# Editing a minibinder against a Thermoplasma PRC-barrel protein

The target, a PRC-barrel domain-containing protein from Thermoplasma: MSSFEAYTIENLRGKYVYTNKGIFVGQVSDVILDFDNNVVHGLFIAKTNEKLVKDGDPISIPYNYVRSIGDIIILKSFPDLMHI

The starting binder: SSFSLNLKRGPDGKPEKPLELKELIKYLSKKFKEIIKKGKKEGKSKEEVAKELREVIRELRKEGLISKSAQRSILRSLKFWLKKKYN

Here is the predicted structure of the unmutated complex.
């Protein structure tokens, strides 16, 4: 079963998000839906890891950046420029 | 509606589990597009259409197909989407 198809909004909220290198990004604060394309648009993280995102600022992760969803969420990649 | 949701229900007639994300998005997208298209054709205001859209979400919550927190998430997504549709 695909992990994406088995989850609800409730399941996704609060999940821990990690880069493909195992670096913690933050917890999912909200799920943003795309009603035009019938897909999840992205995952909103209200407080991010300051080592990855300047000042721990909130970000929206495009859903196509997600590699897998299980007990945690693992991303395909994460831009290094946010690391500064 | 032409797309009926058939879900397992507990002894009290309520769905046993919240609606899965794939089915939720599919249902909402179809209903929302139909309501906006019809509302624009009929000259309804953005506010009149928004009320109808929120009622779809309220019915899902009433039926136990989404939680209160999921309802809030969907309403936020709807708000941004409506801005795009009505400028």
């Amino acid at each position: 079963m695909s992990s994406f198809e088995a989850y609800t909004i409730e399941n996704l909220r609060g999940k821990y998000v990690y880069t493909n290198k195992g670096i913690f990004v933050g917890q999912v604060s909200d799920v943003i839906l795309d009603f035009d394309n019938n897909v999840v648009h992205g995952l909103f993280i209200a407080k991010t890891n300051e080592k990855l995102v300047k000042d721990g600022d909130p970000i929206s992760i495009p859903y196509n950046y997600v590699r897998s969803i299980g007990d945690i969420i693992i991303l395909k990649s994460f831009p290094d420029l946010m690391h500064i | 509606s032409s797309f009926s949701l058939n879900l397992k229900r507990g002894p009290d007639g309520k769905p046993e589990k919240p609606l899965e994300l794939k089915e939720l998005i599919k249902y909402l997208s179809k209903k929302f597009k139909e309501i906006i298209k019809k509302g624009k054709k009929e000259g309804k205001s953005k506010e009149e259409v928004a009320k109808e859209l929120r009622e779809v979400i309220r019915e899902l919550r009433k039926e136990g197909l989404i939680s209160k927190s999921a309802q809030r998430s969907i309403l936020r997504s709807l708000k941004f989407w409506l801005k795009k549709k009505y400028n």

The target site combines hydrophobic Ile9, Leu33, Phe35 and Val39 with charged Glu10, Arg13, Asp30 and Asp36. The binder covers it with its first and third helices and nearby loops. All structures and outcomes here are computed, not measured. Every edit is to the binder and builds on the current lead, the best design so far.

## Trial 1: Phe32Leu, Ser73Arg, Lys84Arg

Phe32 rests on target Phe35, Ser73 hydrogen-bonds to target Arg13 and Asp30, and Lys84 pairs with target Asp36. Predicted recognition of the target is poorer. The variant has no reliable placement, so the cause is unclear, though Arg73 may crowd and repel target Arg13.

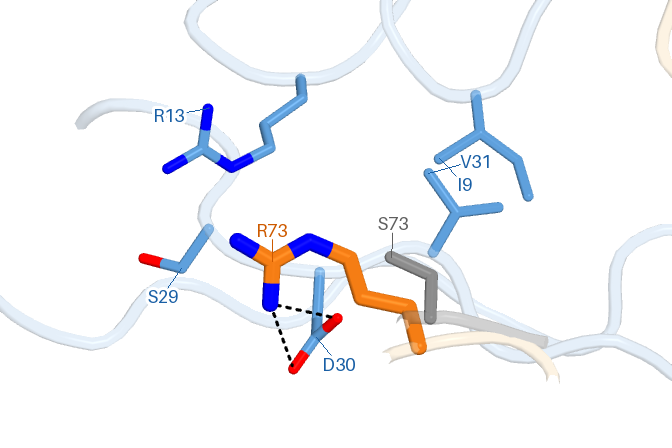
Ser73Arg near target Ile9, Arg13 and Asp30, with the old side chain gray, the new orange and the target blue. Throughout, dashed lines are the polar contacts of just the one model drawn; only those that persist from model to model count as bonds in the text.

## Trial 2: Ile25Asp, Ser77Ala

Ile25, in helix 1, contacts target Leu33, Asn38, Val39 and Val40; Ser77, in helix 3, hydrogen-bonds to the target's Leu33 backbone. My read is a probable loss in predicted affinity. No dependable pose emerges. Burying a charge and removing a hydroxyl could both hurt.

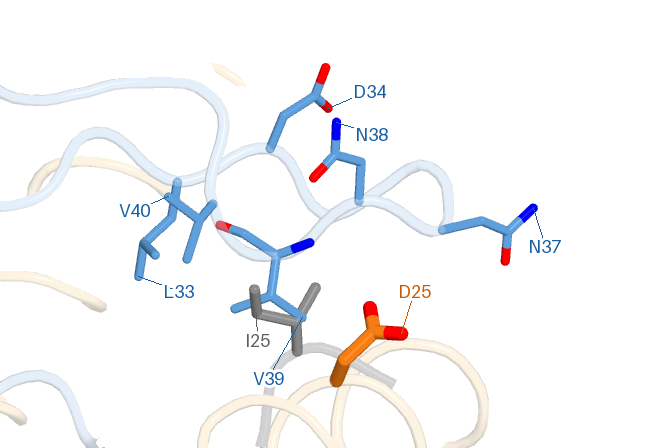
Ile25Asp near target Leu33, Val39 and Val40.

## Trial 3: Ile25Ala, Leu78Ala

Ile25 fills that largely hydrophobic patch, while Leu78 grazes target Phe35. Modelled binding drops. Ala25 reaches only target Val39, suggesting it is too small for the space.

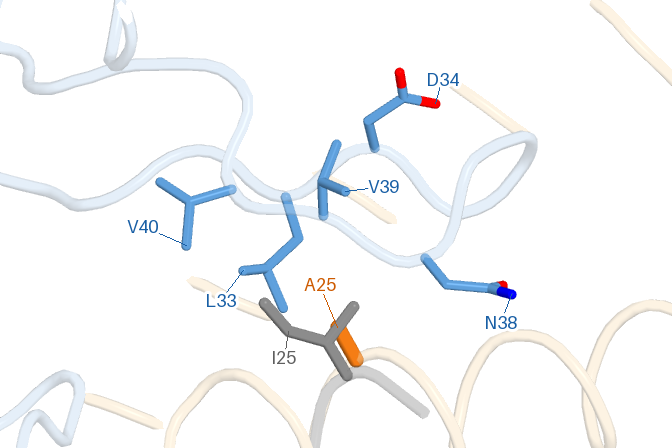
Ile25Ala near target Leu33, Val39 and Val40.

## Trial 4: Glu20Val, Ile25Tyr, Ser73Glu

Loop residue Glu20 lies against target Ala6; Ile25 and Ser73 hold their starting contacts. This sequence is predicted to bind far more loosely. Its pose is uncertain, but Glu73 could repel target Asp30, and Tyr25 may fit poorly.

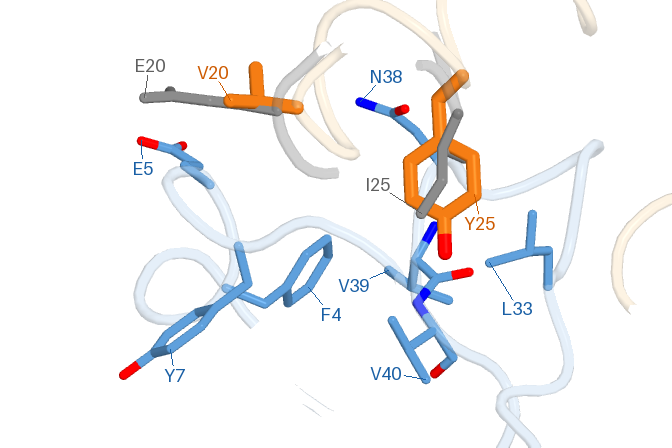
Ile25Tyr and Glu20Val near target Glu5, Tyr7, Leu33 and Val39.

## Trial 5: Pro18Tyr, Leu21Ile

Loop residue Pro18 brushes target Thr8. Leu21, in helix 1, touches target Ile9 and Val40 and makes a backbone hydrogen bond with target Tyr7. The variant is predicted to bind more strongly and becomes the current lead.

Tyr18 lies against target Glu10. Ile21 keeps the old contacts and adds packing on target Glu5, Tyr7, Thr8 and Leu12, while binder Lys22 gains a backbone bond to target Glu5. Closer packing probably helps, but the credit cannot be divided.

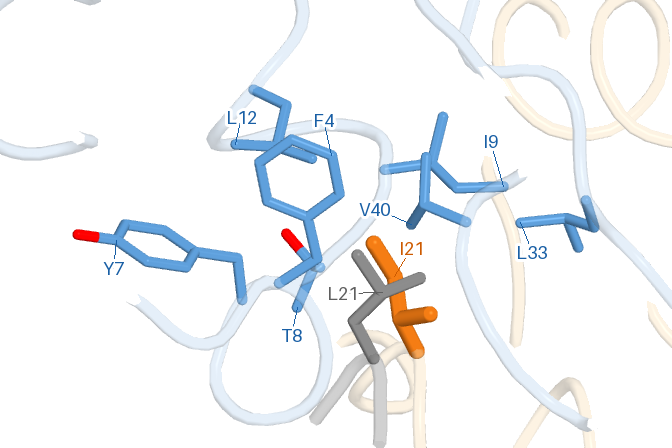
Leu21Ile near target Tyr7, Ile9, Leu12 and Val40.

## Trial 6: Phe32Tyr, Trp81His

Both aromatics sit against target Phe35, and Trp81, in helix 3, also hydrogen-bonds to target Asp36. Predicted affinity is reduced. Tyr32 keeps its contact, and His81 bonds to the target's Leu33 and Phe35 backbone. More polar rings may suit this hydrophobic spot less well.

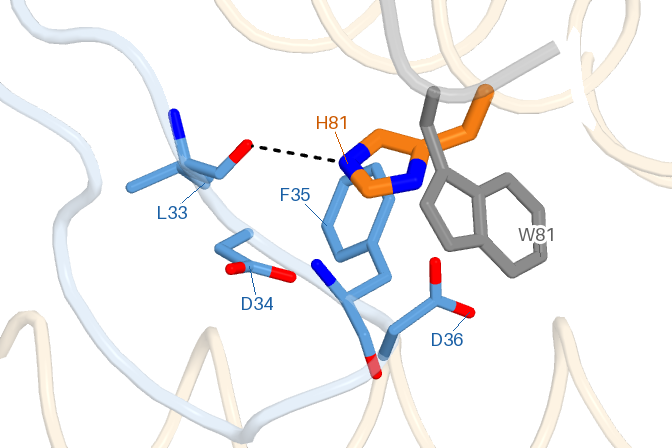
Trp81His near target Leu33, Phe35 and Asp36.

## Trial 7: Phe80Ile, Trp81Phe

Phe80 has no lasting target contact; Trp81 spans target Phe35 and Asp36. Predicted recognition is better, and this becomes the current lead. Ile80 just reaches target Ile32, and Phe81 keeps the packing without the hydrogen bond. A compact nonpolar ring may fit better, though either edit could be responsible.

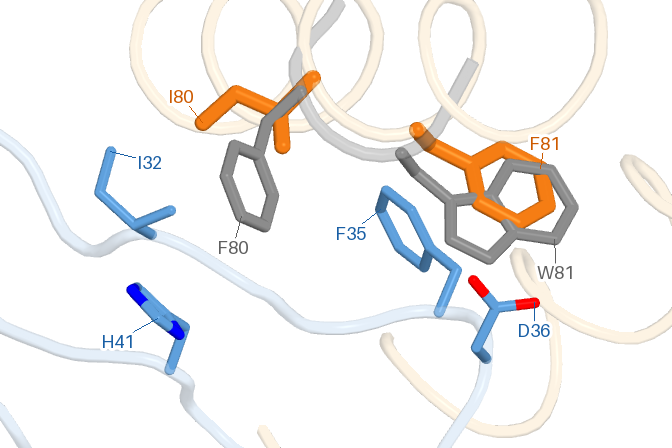
Trp81Phe and Phe80Ile near target Ile32, Phe35 and Asp36.

## Trial 8: Phe32Leu, Ser69Ala, Phe81Tyr

Both phenylalanines contact target Phe35, and Ser69, in helix 3, touches target Arg13. I read the prediction as a probable loss in affinity. The replacements keep their partners, but binder Ser29 leaves target Phe35 and binder Lys33 loses its bond to the target's Asp36 backbone. The grip on that loop may be loosening.

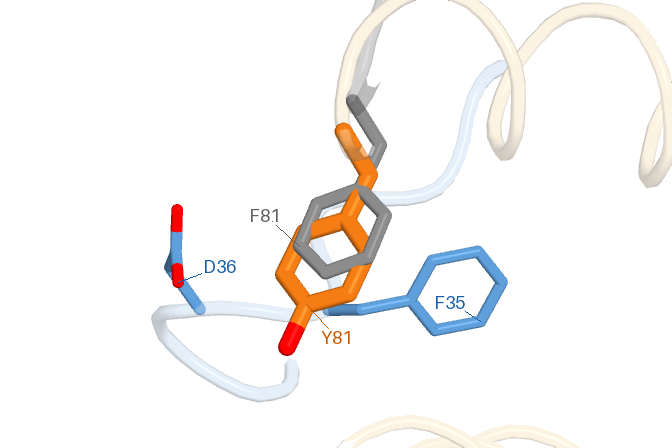
Phe81Tyr near target Phe35 and Asp36.

## Trial 9: Glu20Ser, Glu63Gln, Ile80Leu

Glu20 touches target Ala6, Glu63 in helix 2 has no stable target contact, and Ile80 skims target Ile32. Modelled binding holds steady, and the current lead stays. Ser20 and Leu80 make only glancing contacts, suggesting these positions are peripheral.

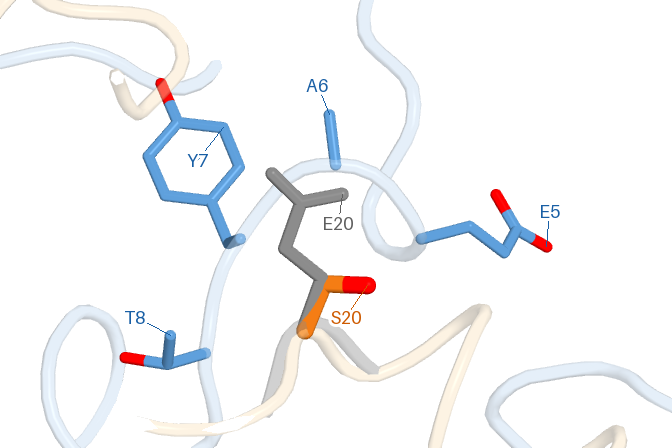
Glu20Ser near target Glu5, Ala6, Tyr7 and Thr8.

## Trial 10: Glu20Thr, Glu47Lys

Glu20 again starts against target Ala6, while Glu47, in helix 2, has no regular target partner. This sequence is expected to bind about as tightly and is not kept. Thr20 only brushes the target and Lys47 stays clear, so neither lost negative charge seems important.

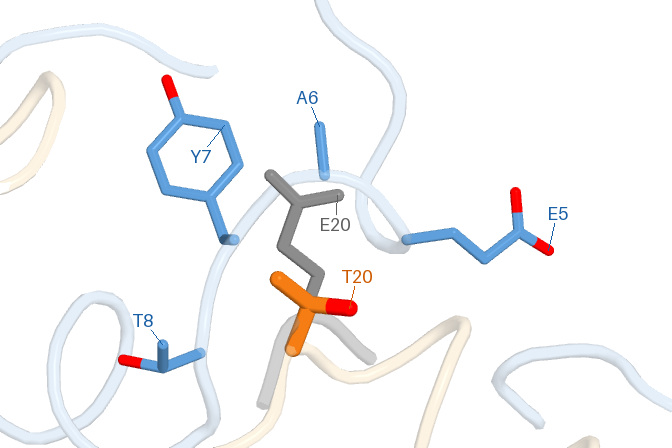
Glu20Thr near target Glu5, Ala6, Tyr7 and Thr8.

## Trial 11: Ile21Pro, Ser67Thr, Phe81Tyr

Ile21 bonds to the target's Tyr7 backbone, loop residue Ser67 hydrogen-bonds to target Glu10, and Phe81 covers target Phe35 and Asp36. This binder is predicted to bind far more weakly than the current lead. The pose shifts, Pro21 loses steady contact, and Thr67 and Tyr81 keep only some of theirs. Proline has no backbone NH to donate, which may contribute.

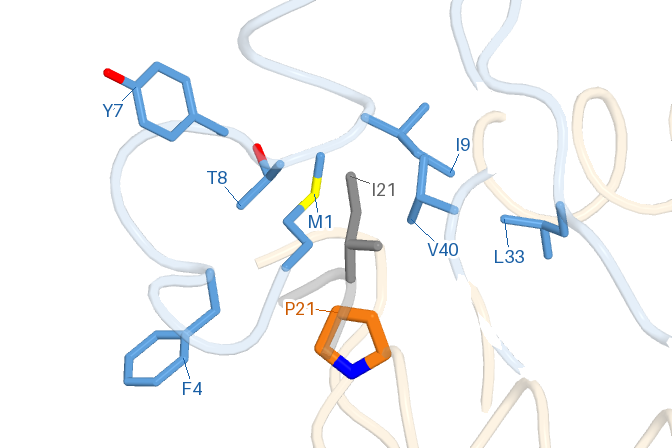
Ile21Pro near target Tyr7, Thr8 and Ile9.

## Trial 12: Tyr18Ser, Leu19Pro, Ile25Lys

Tyr18 contacts target Thr8 and Glu10, Leu19 grazes that threonine, and Ile25 occupies its hydrophobic patch. Computed affinity is greatly reduced. Ser18 hydrogen-bonds to target Glu10, and Lys25 abandons the patch for a salt bridge with target Glu5. These polar contacts apparently cannot replace the lost packing.

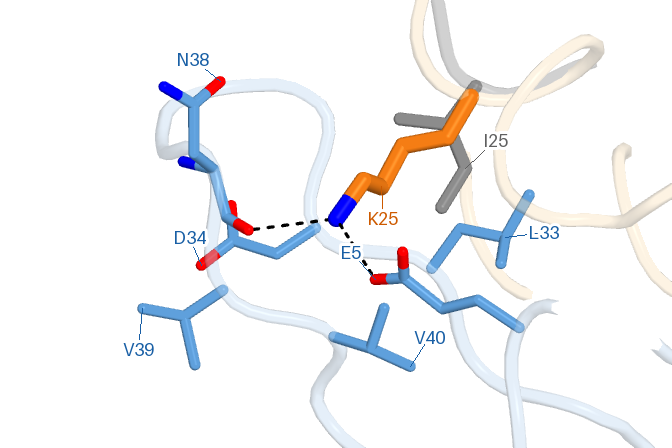
Ile25Lys near target Glu5, Leu33 and Val39.

## Trial 13: Tyr18Asn, Ile25Tyr

Tyr18 lies on target Thr8 and Glu10, and Ile25 on target Leu33, Asn38 and Val39. Predicted recognition is poorer. Asn18 keeps only target Glu10. Tyr25 adds packing and hydrogen bonds to the target backbone, yet binder Ile21 and Ser29 each lose a contact. The larger ring may displace its neighbors.

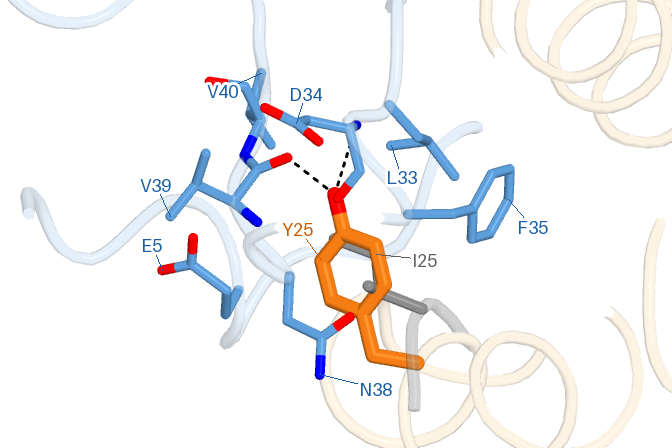
Ile25Tyr near target Leu33, Asp34, Phe35 and Val39.

## Trial 14: Glu20Thr, Arg54Lys, Arg76Met

Glu20 touches target Ala6, and Arg54, in helix 2, has no steady target partner. Arg76, in helix 3, forms a salt bridge with target Asp30 and touches target Ile32. My read is a probable gain in predicted affinity, making this the current lead.

Met76 gives up the salt bridge but packs against target Asp30, Ile32 and Phe44. It is the likeliest contributor, though not isolated: Lys54 stays off the target, and Thr20 appeared neutral in trial 10.

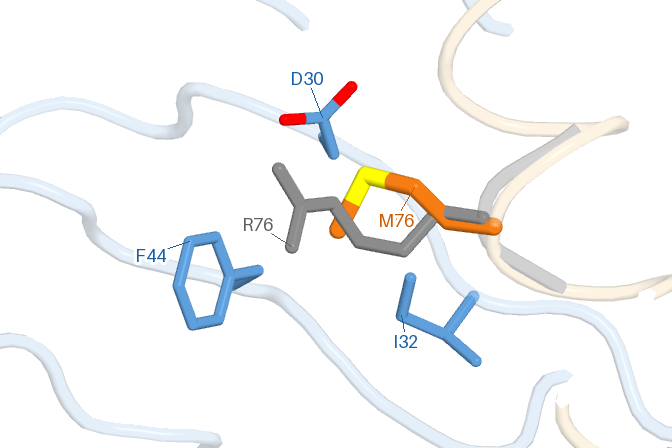
Arg76Met near target Asp30, Ile32 and Phe44.

## Trial 15: Ser69Asp, Met76Gly

Ser69 hydrogen-bonds to target Arg13, and Met76 covers target Ile32 and Phe44. Modelled binding falls. Asp69 gains a salt bridge with that arginine, but Gly76 loses contact and binder Ser73 packs less. Glycine probably leaves a gap and may destabilize the helix.

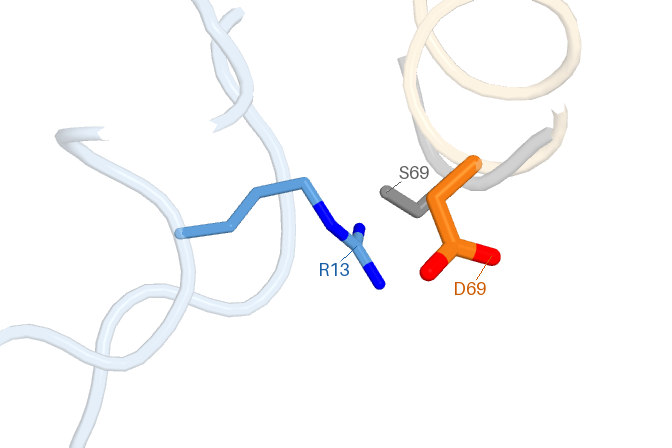
Ser69Asp near target Arg13.

## Trial 16: Ile21Pro, Ser67Thr

Ile21 makes backbone bonds with target Glu5 and Tyr7; Ser67 holds target Glu10 through both backbone and side chain. The sequence is predicted to bind much more loosely. Pro21 touches only target Thr8, and the backbone bonds from binder positions 21, 22 and 67 disappear. This pair is costly even without Phe81Tyr, plausibly because of those lost bonds.

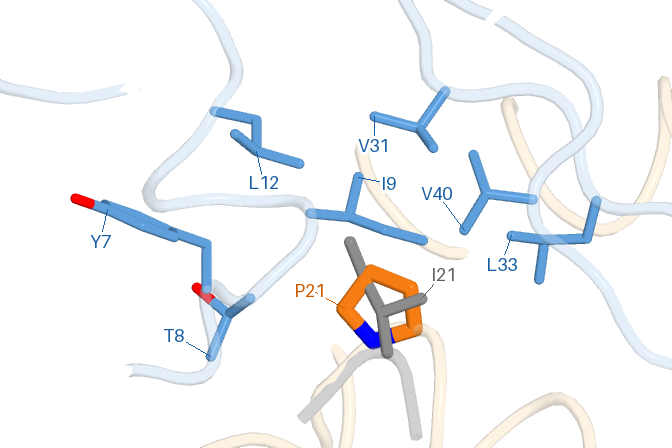
Ile21Pro near target Tyr7, Thr8, Ile9 and Leu12.

## Trial 17: Ala70Asp, Met76Arg

Ala70, in helix 3, sits against target Ile9, and Met76 reaches target Phe44. The variant is expected to bind more weakly than the current lead. Arg76 regains its salt bridge but loses the phenylalanine. Asp70 pairs with target Arg13 but lies near the like-charged target Glu10, which binder Ser67 now holds less fully. Repulsion and lost packing could both matter.

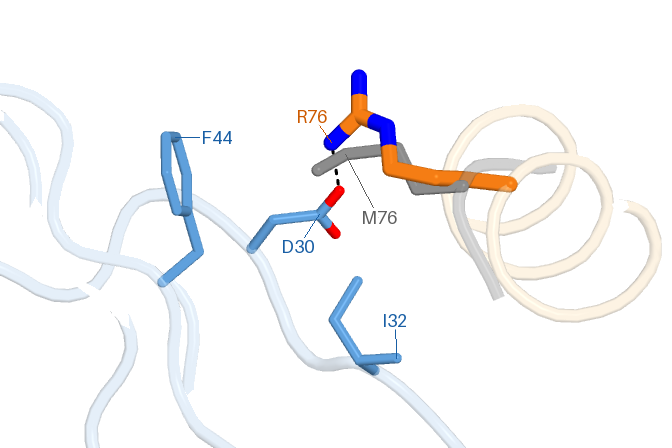
Met76Arg near target Asp30, Ile32 and Phe44.

## Trial 18: Ile25Leu, Ser77Lys

Ile25 sits in its patch, and Ser77 bonds to the target's Leu33 backbone. Predicted affinity is sharply reduced. Leu25 keeps the patch contacts, but Lys77 loses the hydrogen bond, and binder Ser29 lets go of target Phe35. A long, charged side chain may pry this area apart, though leucine's shape could also contribute.

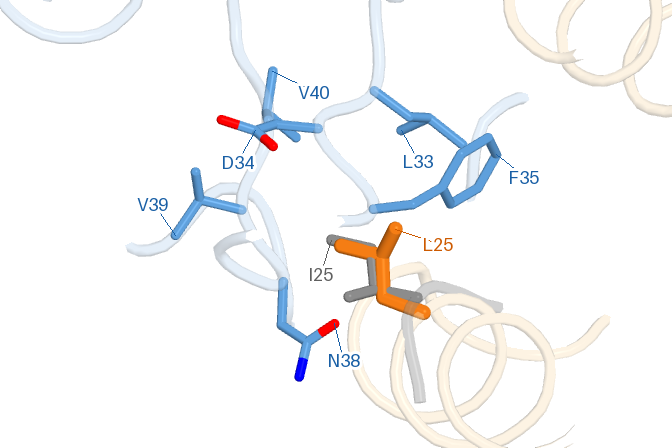
Ile25Leu near target Leu33, Phe35 and Val39.

## The final design

The best design comes from trial 14: SSFSLNLKRGPDGKPEKYLTIKELIKYLSKKFKEIIKKGKKEGKSKEEVAKELKEVIRELRKEGLISKSAQRSILMSLKIFLKKKYN

It carries Pro18Tyr, Glu20Thr, Leu21Ile, Arg54Lys, Arg76Met, Phe80Ile and Trp81Phe. It is predicted to bind far better than the start, with a confidently modelled interface.

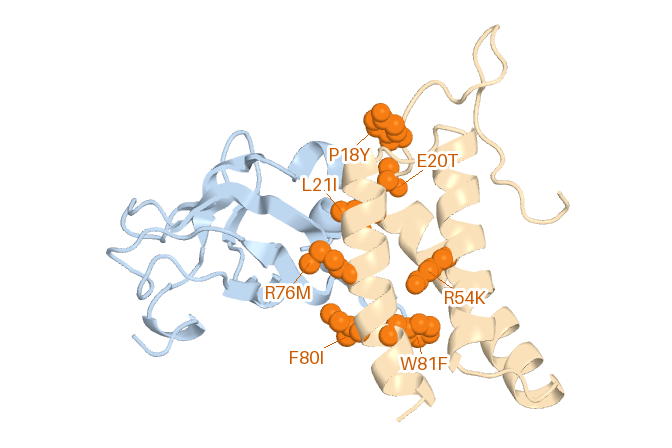
The final complex, with the target pale blue, the binder pale orange and side chains that differ from the start as orange spheres.

## What this target wants

The predictions favor well-fitted hydrophobic side chains, although edits always came in groups, so individual preferences are inferences. On the binder, they favor Ile21 against target Tyr7 and Ile9, Ile25 against target Leu33 and Val39, Phe32 and Phe81 around target Phe35, and Met76 over target Ile32 and Phe44. Binder Tyr18 adds packing on target Glu10.

Close approaches favor small binder residues: Ala70 against target Ile9, and serines at 67, 73 and 77 bonding to target Glu10, Asp30 and the Leu33 backbone, respectively. Binder positions 20, 47, 63 and 80 tolerate some variation.

The predictions argue against proline at binder position 21, charges at 25, 70, 73 or 77, polar rings at 81, and giving up hydrophobic packing to gain a salt bridge.